# Side-chain swaps in a minibinder against a CobW C-terminal domain

The target is the CobW C-terminal domain of human zinc-regulated GTPase metalloprotein activator 1B. The site spans several β-strands and an adjoining loop, mixing hydrophobic and charged side chains.

Target sequence: IVTITFEVPGNAKEEHLNMFIQNLLWEKNVRNKDNHCMEVIRLKGLVSIKDKSQQVIVQGVHELYDLEETPVSWKDDTERTNRLVLLGRNLDKDILKQLFIATV

Starting 73-residue minibinder: GGYWKNLSDEEIEELIEIFEELPQEYYEDFEENDGWRAEYEIMKKYGIDDDEDIVEFFEKFAELWRERLRRRR

Predicted complex (target, then binder):
Amino acid sequence: IVTITFEVPGNAKEEHLNMFIQNLLWEKNVRNKDNHCMEVIRLKGLVSIKDKSQQVIVQGVHELYDLEETPVSWKDDTERTNRLVLLGRNLDKDILKQLFIATV
Amino acid sequence: GGYWKNLSDEEIEELIEIFEELPQEYYEDFEENDGWRAEYEIMKKYGIDDDEDIVEFFEKFAELWRERLRRRR
């Protein structure tokens, strides 16, 4: 079991973000360089969703996930950054980061 | 490990509530590679520190969390 973390600047498109999470948690077909399925056990994230001013928390455990807007707003004068933490097996940080970047 | 297995479902639900709140608080001071630290420290306190305990704990977490999410609508 390994933990990976990464940051991606920008605003995620909500539909694309949901697809990213679902592909990781439901489809079990996201693979690393060795062609092994990445198994996500726990997912945590602080994300910026396009057209929302509030920070959004992503939480996942196995096939379950939840997105919740928090009372905290992104500051207008700073670049927003998305921060994710994943715990699981066979995880590849670079592949996962590139997949998340595609949601921005 | 395995101390967490002595907790009741109610006690585990209280822990789930803590984990639900930690991501926001923790990310205010997020540093690379530290995004897991707060939850990991809590998990160690309850004996959730080897792969078997981690897997089993999050399976129980998911079992209880499914009902909580369903109630939120």

All structures and effects here are computed, with no laboratory measurement behind them. Each candidate is built from, and compared with, the best design so far, called the parent.

## 1. E20L/W36F/A62K

Binder E20 makes a backbone hydrogen bond to target Q59, loop residue W36 covers target T3, R42, K44, V85 and L87, and A62 in helix 3 touches target H62. Introducing these swaps gives a slight improvement in predicted binding.

L20 keeps the bond, F36 adds target L86, and K62 forms a salt bridge with target E63. A better-fitting ring or the charge pair may help. All three swaps carry forward.

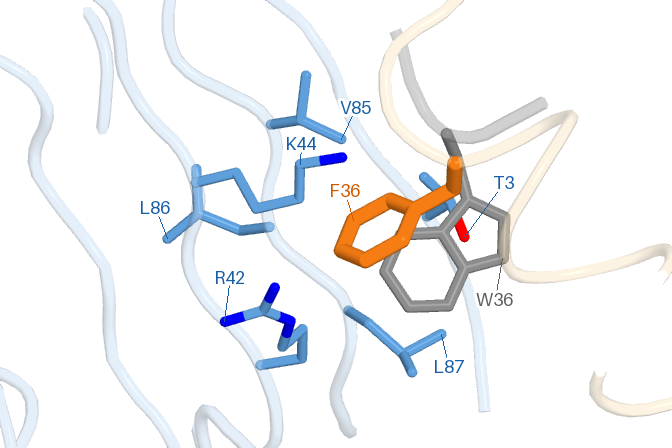
W36F beside target T3, R42, K44 and V85–L87, with the old side chain gray, the new one orange and target residues blue. These views use one predicted model apiece and draw its polar contacts as dashes; the text follows the consensus of the predictions, so the two can differ.

## 2. Q24I/N33Y

In the parent, neither loop residue holds a steady target contact. The model estimates that this pair boosts binding.

The binder shifts, I24 settles on target G45 and L46, and binder F19, L20 and L22 gain backbone hydrogen bonds to target K44. Y33 has no lasting contact, so hydrophobic packing by I24 is the likelier cause, though it is not tested alone. This candidate becomes the parent.

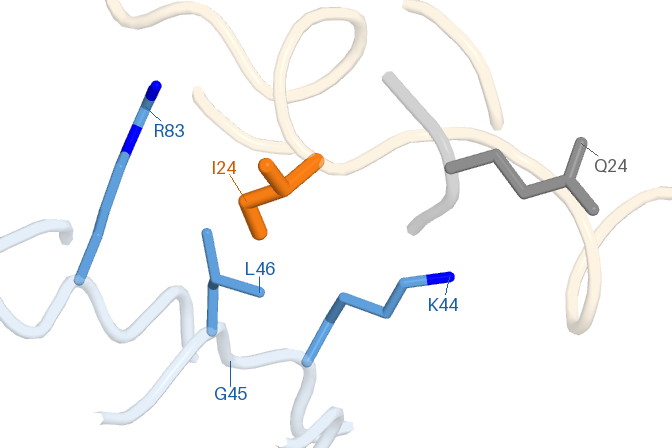
Q24I near target K44, G45, L46 and R83, with the old binder laid onto the new pose.

## 3. I12F/F19M/E52D

Of these binder residues, only F19 in helix 1 engages the target, through a backbone hydrogen bond to K44. Calculations indicate that the swaps are roughly neutral toward complex formation.

M19 only grazes target R42 and K44, while binder loop contacts rearrange, perhaps in compensation. The parent stays.

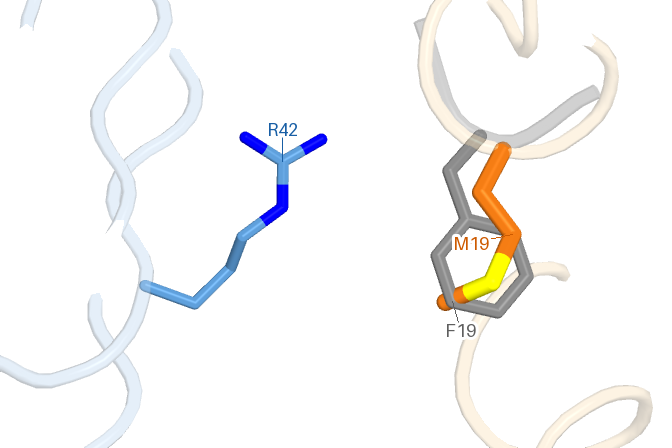
F19M beside target R42.

## 4. D34G/K60R

Binder D34, in the loop, and K60, in helix 3, lack stable target contacts. Once both are swapped, the predicted interaction is about as strong as before.

G34 brushes target T3, to which binder Y33 gains a backbone hydrogen bond. Glycine may let the loop approach the strand, but without evident benefit here, and neither swap is kept.

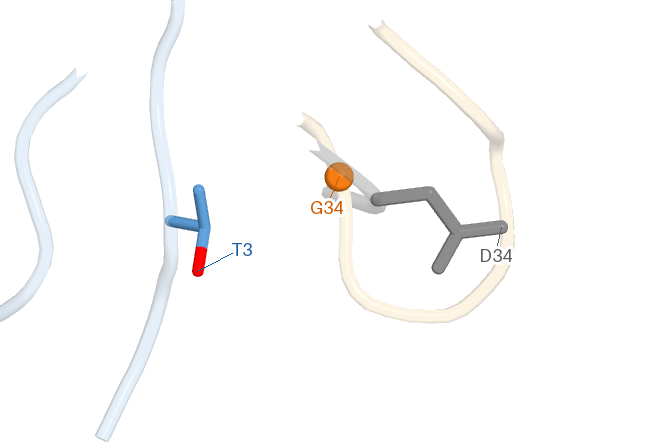
D34G beside target T3.

## 5. K45R/E52D/E59K/K62A

Binder K45 and E52 have no steady partners, E59 contacts target H62, and K62 meets target E63 and L64. These swaps bring a decline in predicted binding.

K59 retains its contacts, but A62 is short and uncharged, and the salt bridge to target E63 disappears. That loss may contribute, although the four swaps cannot be separated. The parent is retained.

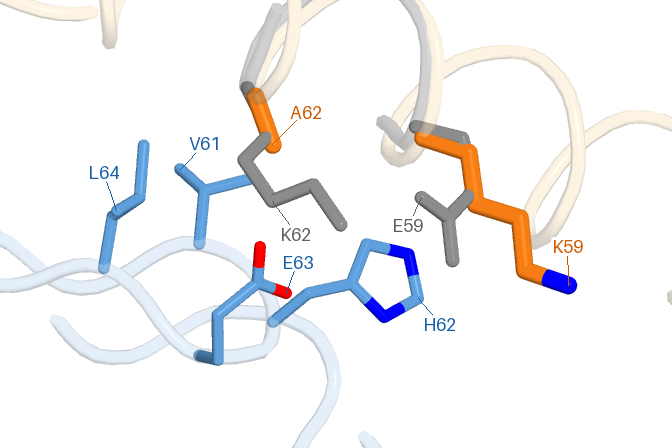
K62A and E59K with target V61, H62, E63 and L64.

## 6. L22I/E28D/D34G

In the binder loop, L22 has a backbone hydrogen bond to target K44, E28 skims target R83, and D34 has no regular partner. The model estimates essentially unchanged binding.

I22 keeps the bond, as suits a main-chain interaction. D28 forms a salt bridge with target R83, possibly offset by binder F19 losing its bond to target K44. The parent stands.

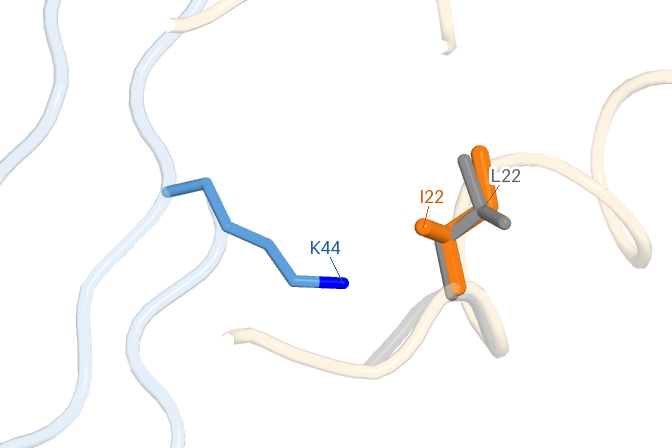
L22I beside target K44.

## 7. L22I/E28D/D34G/K62M

The same loop swaps now accompany replacement of binder K62, which pairs with target E63. Calculations indicate little effect on complex formation.

M62 lies against target H62 and L64, and both binder salt bridges to target E63 vanish. They therefore seem dispensable here, perhaps because methionine supplies packing that alanine cannot. Nothing carries forward.

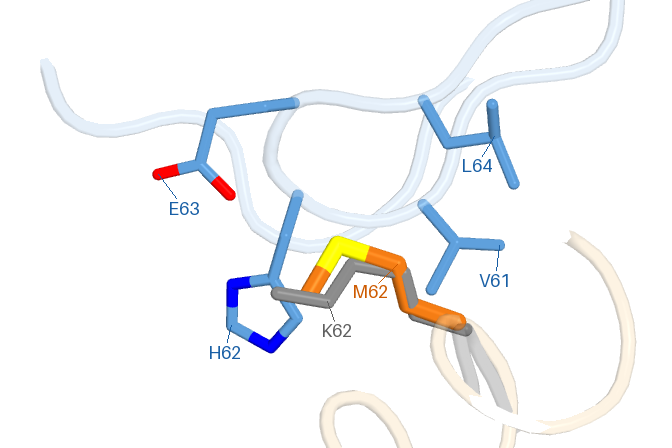
K62M with target V61, H62, E63 and L64.

## 8. E28Q/F36I/D51I/F58Y

Binder E28 lightly touches target R83, F36 covers the patch around target V85, D51 meets target I1, and F58 rests on target I41, R42 and V61. With all four swapped, the modelled interaction is about preserved.

I36 keeps most of the patch, I51 and Y58 keep their partners, and Q28 has none. A branched hydrophobic residue thus appears tolerable at binder position 36. The parent is unchanged.

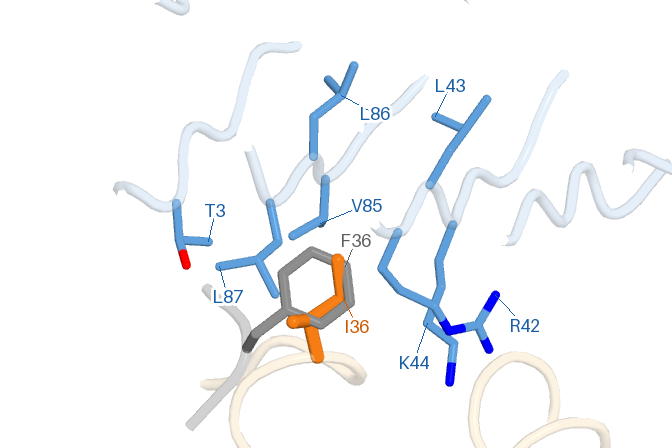
F36I with target T3, R42–K44 and V85–L87.

## 9. I24E/G35H/V55Y

Binder I24 sits on target G45 and L46, G35 grazes the sheet, and V55 has a backbone hydrogen bond to target H62. Introducing this set lowers predicted binding.

H35 and Y55 add contacts, but E24 disengages, and binder F19, L20 and L22 lose their bonds to target K44. A carboxylate probably suits the nonpolar patch poorly. The candidate is dropped.

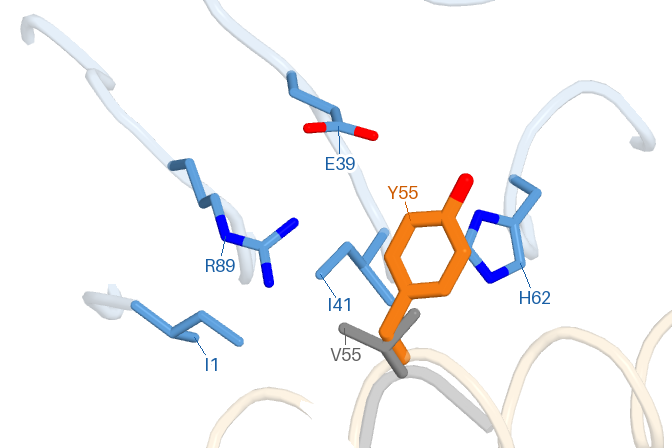
V55Y among target I1, E39, I41, H62 and R89.

## 10. F36W/W65F

Binder F36 spans target T3, R42–K44 and V85–L87, while W65 in helix 3 covers target Q59–V61 and L64–D66. The model estimates that the pair diminishes binding.

The binder repositions, W36 reaches only target T3, V85 and L87, and F65 loses target G60. Either change in ring size could impair the fit. The parent remains.

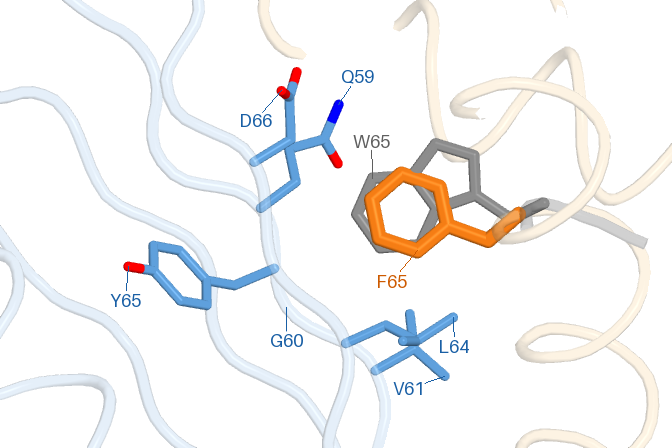
W65F against target Q59–V61 and L64–D66.

## 11. I12F/E21N/E28D/D34G

Binder E28 brushes target R83, and the other three residues have no persistent contact. Calculations indicate that the combination slightly favors complex formation.

G34 and binder Y33 both form backbone hydrogen bonds to target T3, while F12 and N21 remain unengaged. Only E21N is absent from the earlier neutral candidates, and candidate 7 has the same bonds, so the contacts do not explain the gain. All four swaps enter the parent.

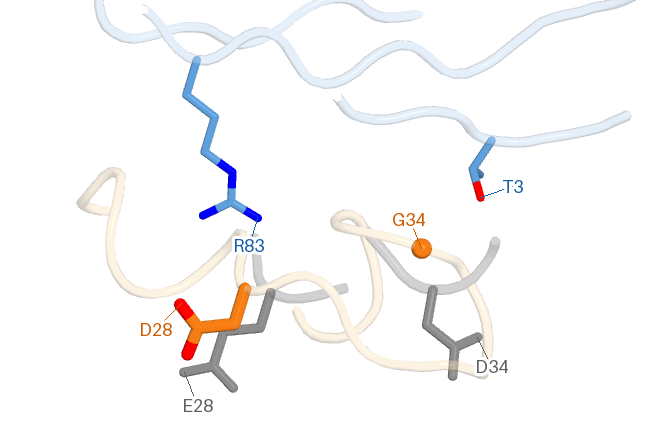
D34G and E28D with target T3 and R83.

## 12. D51W/L69Y

In helix 3, D51 hydrogen-bonds to the backbone of target I1, and L69 leans on target L64 and D66. Once these swaps are made, the predicted interaction is undermined.

W51 touches target I1, I41, G88 and R89 but gives up the hydrogen bond, and Y69 holds no steady contact. Added bulk apparently fails to repay those losses. Neither swap is adopted.

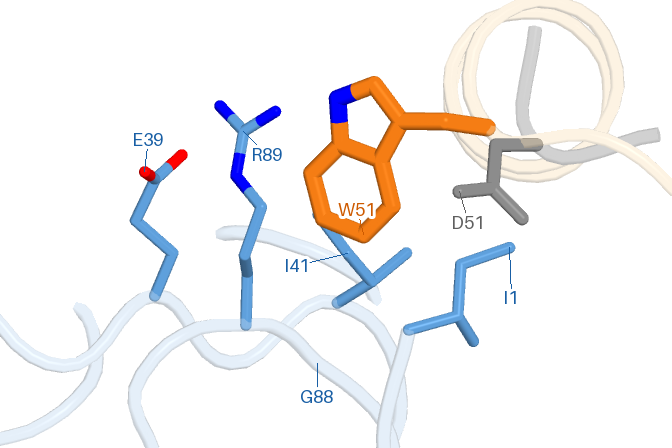
D51W among target I1, E39, I41, G88 and R89.

## 13. D29Q/F36Y/V55H

Binder D29 touches target T5, F36 occupies the patch around target V85, and V55 bonds to target H62. The swaps yield a slight decline in predicted binding.

Q29 disengages, whereas H55 keeps its bond. Y36 hydrogen-bonds to target T3 but leaves R42, L86 and L87, suggesting that its hydroxyl draws the ring off the patch. The parent stays.

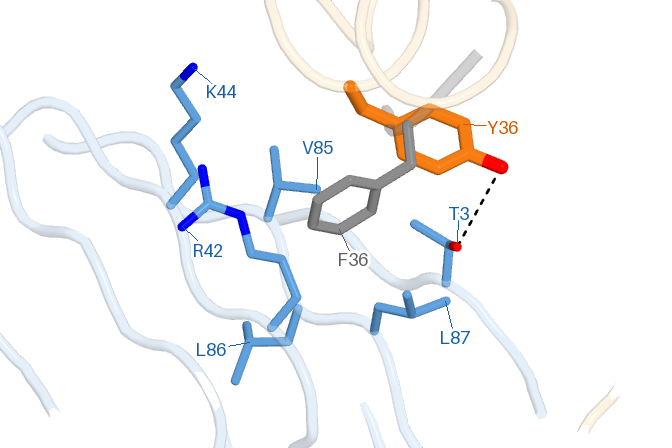
F36Y with target T3, R42, K44 and V85–L87.

## 14. G35H/F36M/W65F/R72N

Binder F36 and W65 pack broadly, while G35 and R72 just reach target V85 and E68, respectively. The model estimates weaker binding.

H35 meets target T5 and V85, but M36 contacts only target K44 and V85, and F65 again misses target G60. Thinner packing at both aromatic positions is a plausible cause. The candidate is set aside.

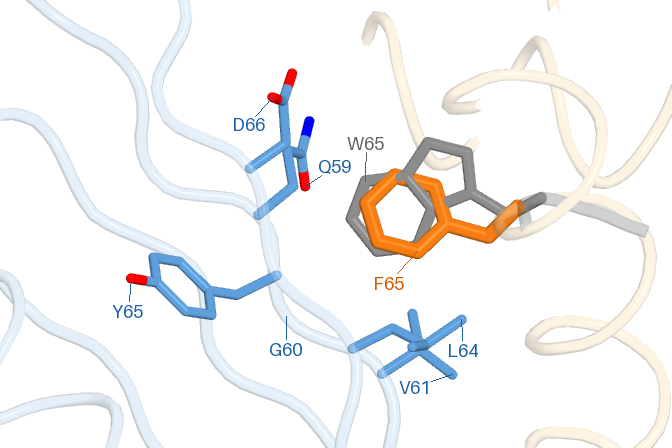
W65F beside target Q59–V61 and L64–D66.

## 15. Y40R/F61Y/W65F/R66I

Binder Y40 in helix 2 rests on target L87, F61 and W65 share target V61, and R66 forms a salt bridge with target E63. Calculations indicate that these swaps strongly disfavor complex formation.

R40 merely grazes target T3, Y61 disengages, F65 retains only target V61, and I66 cannot pair charges. Since F65 keeps most contacts in candidates 10 and 14, the damage probably reflects several swaps together. The parent is kept.

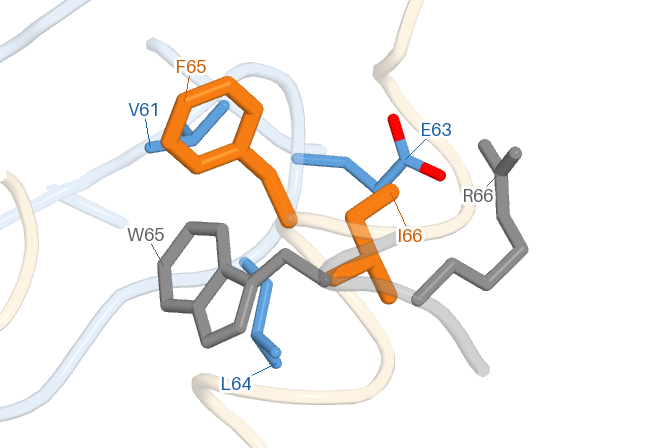
W65F and R66I near target V61, E63 and L64, with the old binder laid onto the new pose.

## 16. E39D/D51I/V55L/E59Y

Binder E39 pairs with target R42, D51 bonds to target I1, and V55 and E59 make backbone hydrogen bonds to target H62. After these swaps, the modelled interaction is weakened.

The shorter D39 switches to target K44, and I51, L55 and Y59 pack without those hydrogen bonds. Nonpolar contact seems a poor substitute at this edge of the site, and the swaps are discarded.

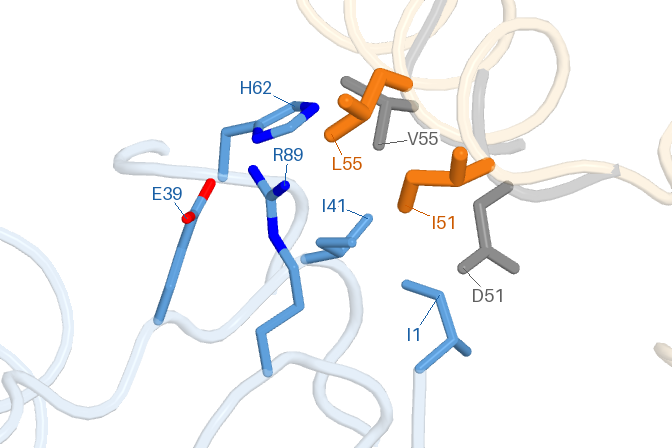
V55L and D51I among target I1, E39, I41, H62 and R89.

## The resulting design and the target's preferences

Candidate 11 is the best overall, carrying I12F/E20L/E21N/Q24I/E28D/N33Y/D34G/W36F/A62K. Its predicted binding is far better than that of the starting design, and its interface is modelled with confidence.

Final sequence: GGYWKNLSDEEFEELIEIFLNLPIEYYDDFEEYGGFRAEYEIMKKYGIDDDEDIVEFFEKFKELWRERLRRRR

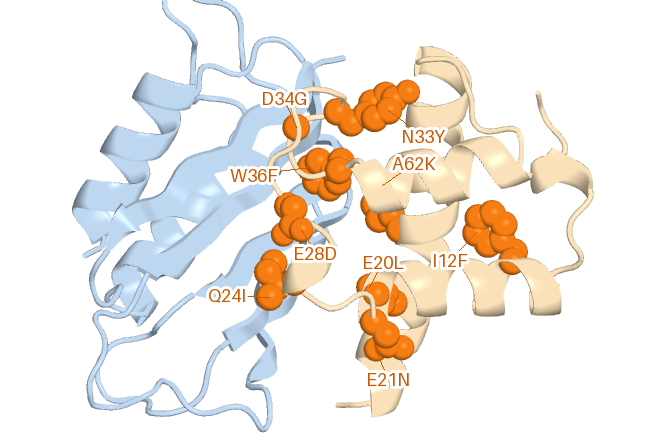
The final complex, with the target pale blue, the binder pale orange and side chains that differ from the start as orange spheres.

The predictions favor hydrophobic binder loop residues against the sheet: isoleucine at position 24 on target G45 and L46, and phenylalanine, or perhaps isoleucine, at 36 on target V85–L87. They also favor keeping the binder's aromatic F58, F61 and W65 around target V61, and Y40 on target L87.

Polar contacts surround this core. Binder E39 pairs with target R42, binder D51 bonds to target I1, and backbone hydrogen bonds reach target T3, K44 and H62. Binder position 62 appears to suit a long side chain, charged or not.

The swaps to avoid, inferred from combinations with poorer predicted binding, are an acid at binder position 24, tryptophan, tyrosine or methionine at 36, a smaller ring at 65, and sets that trade peripheral hydrogen bonds for bulk.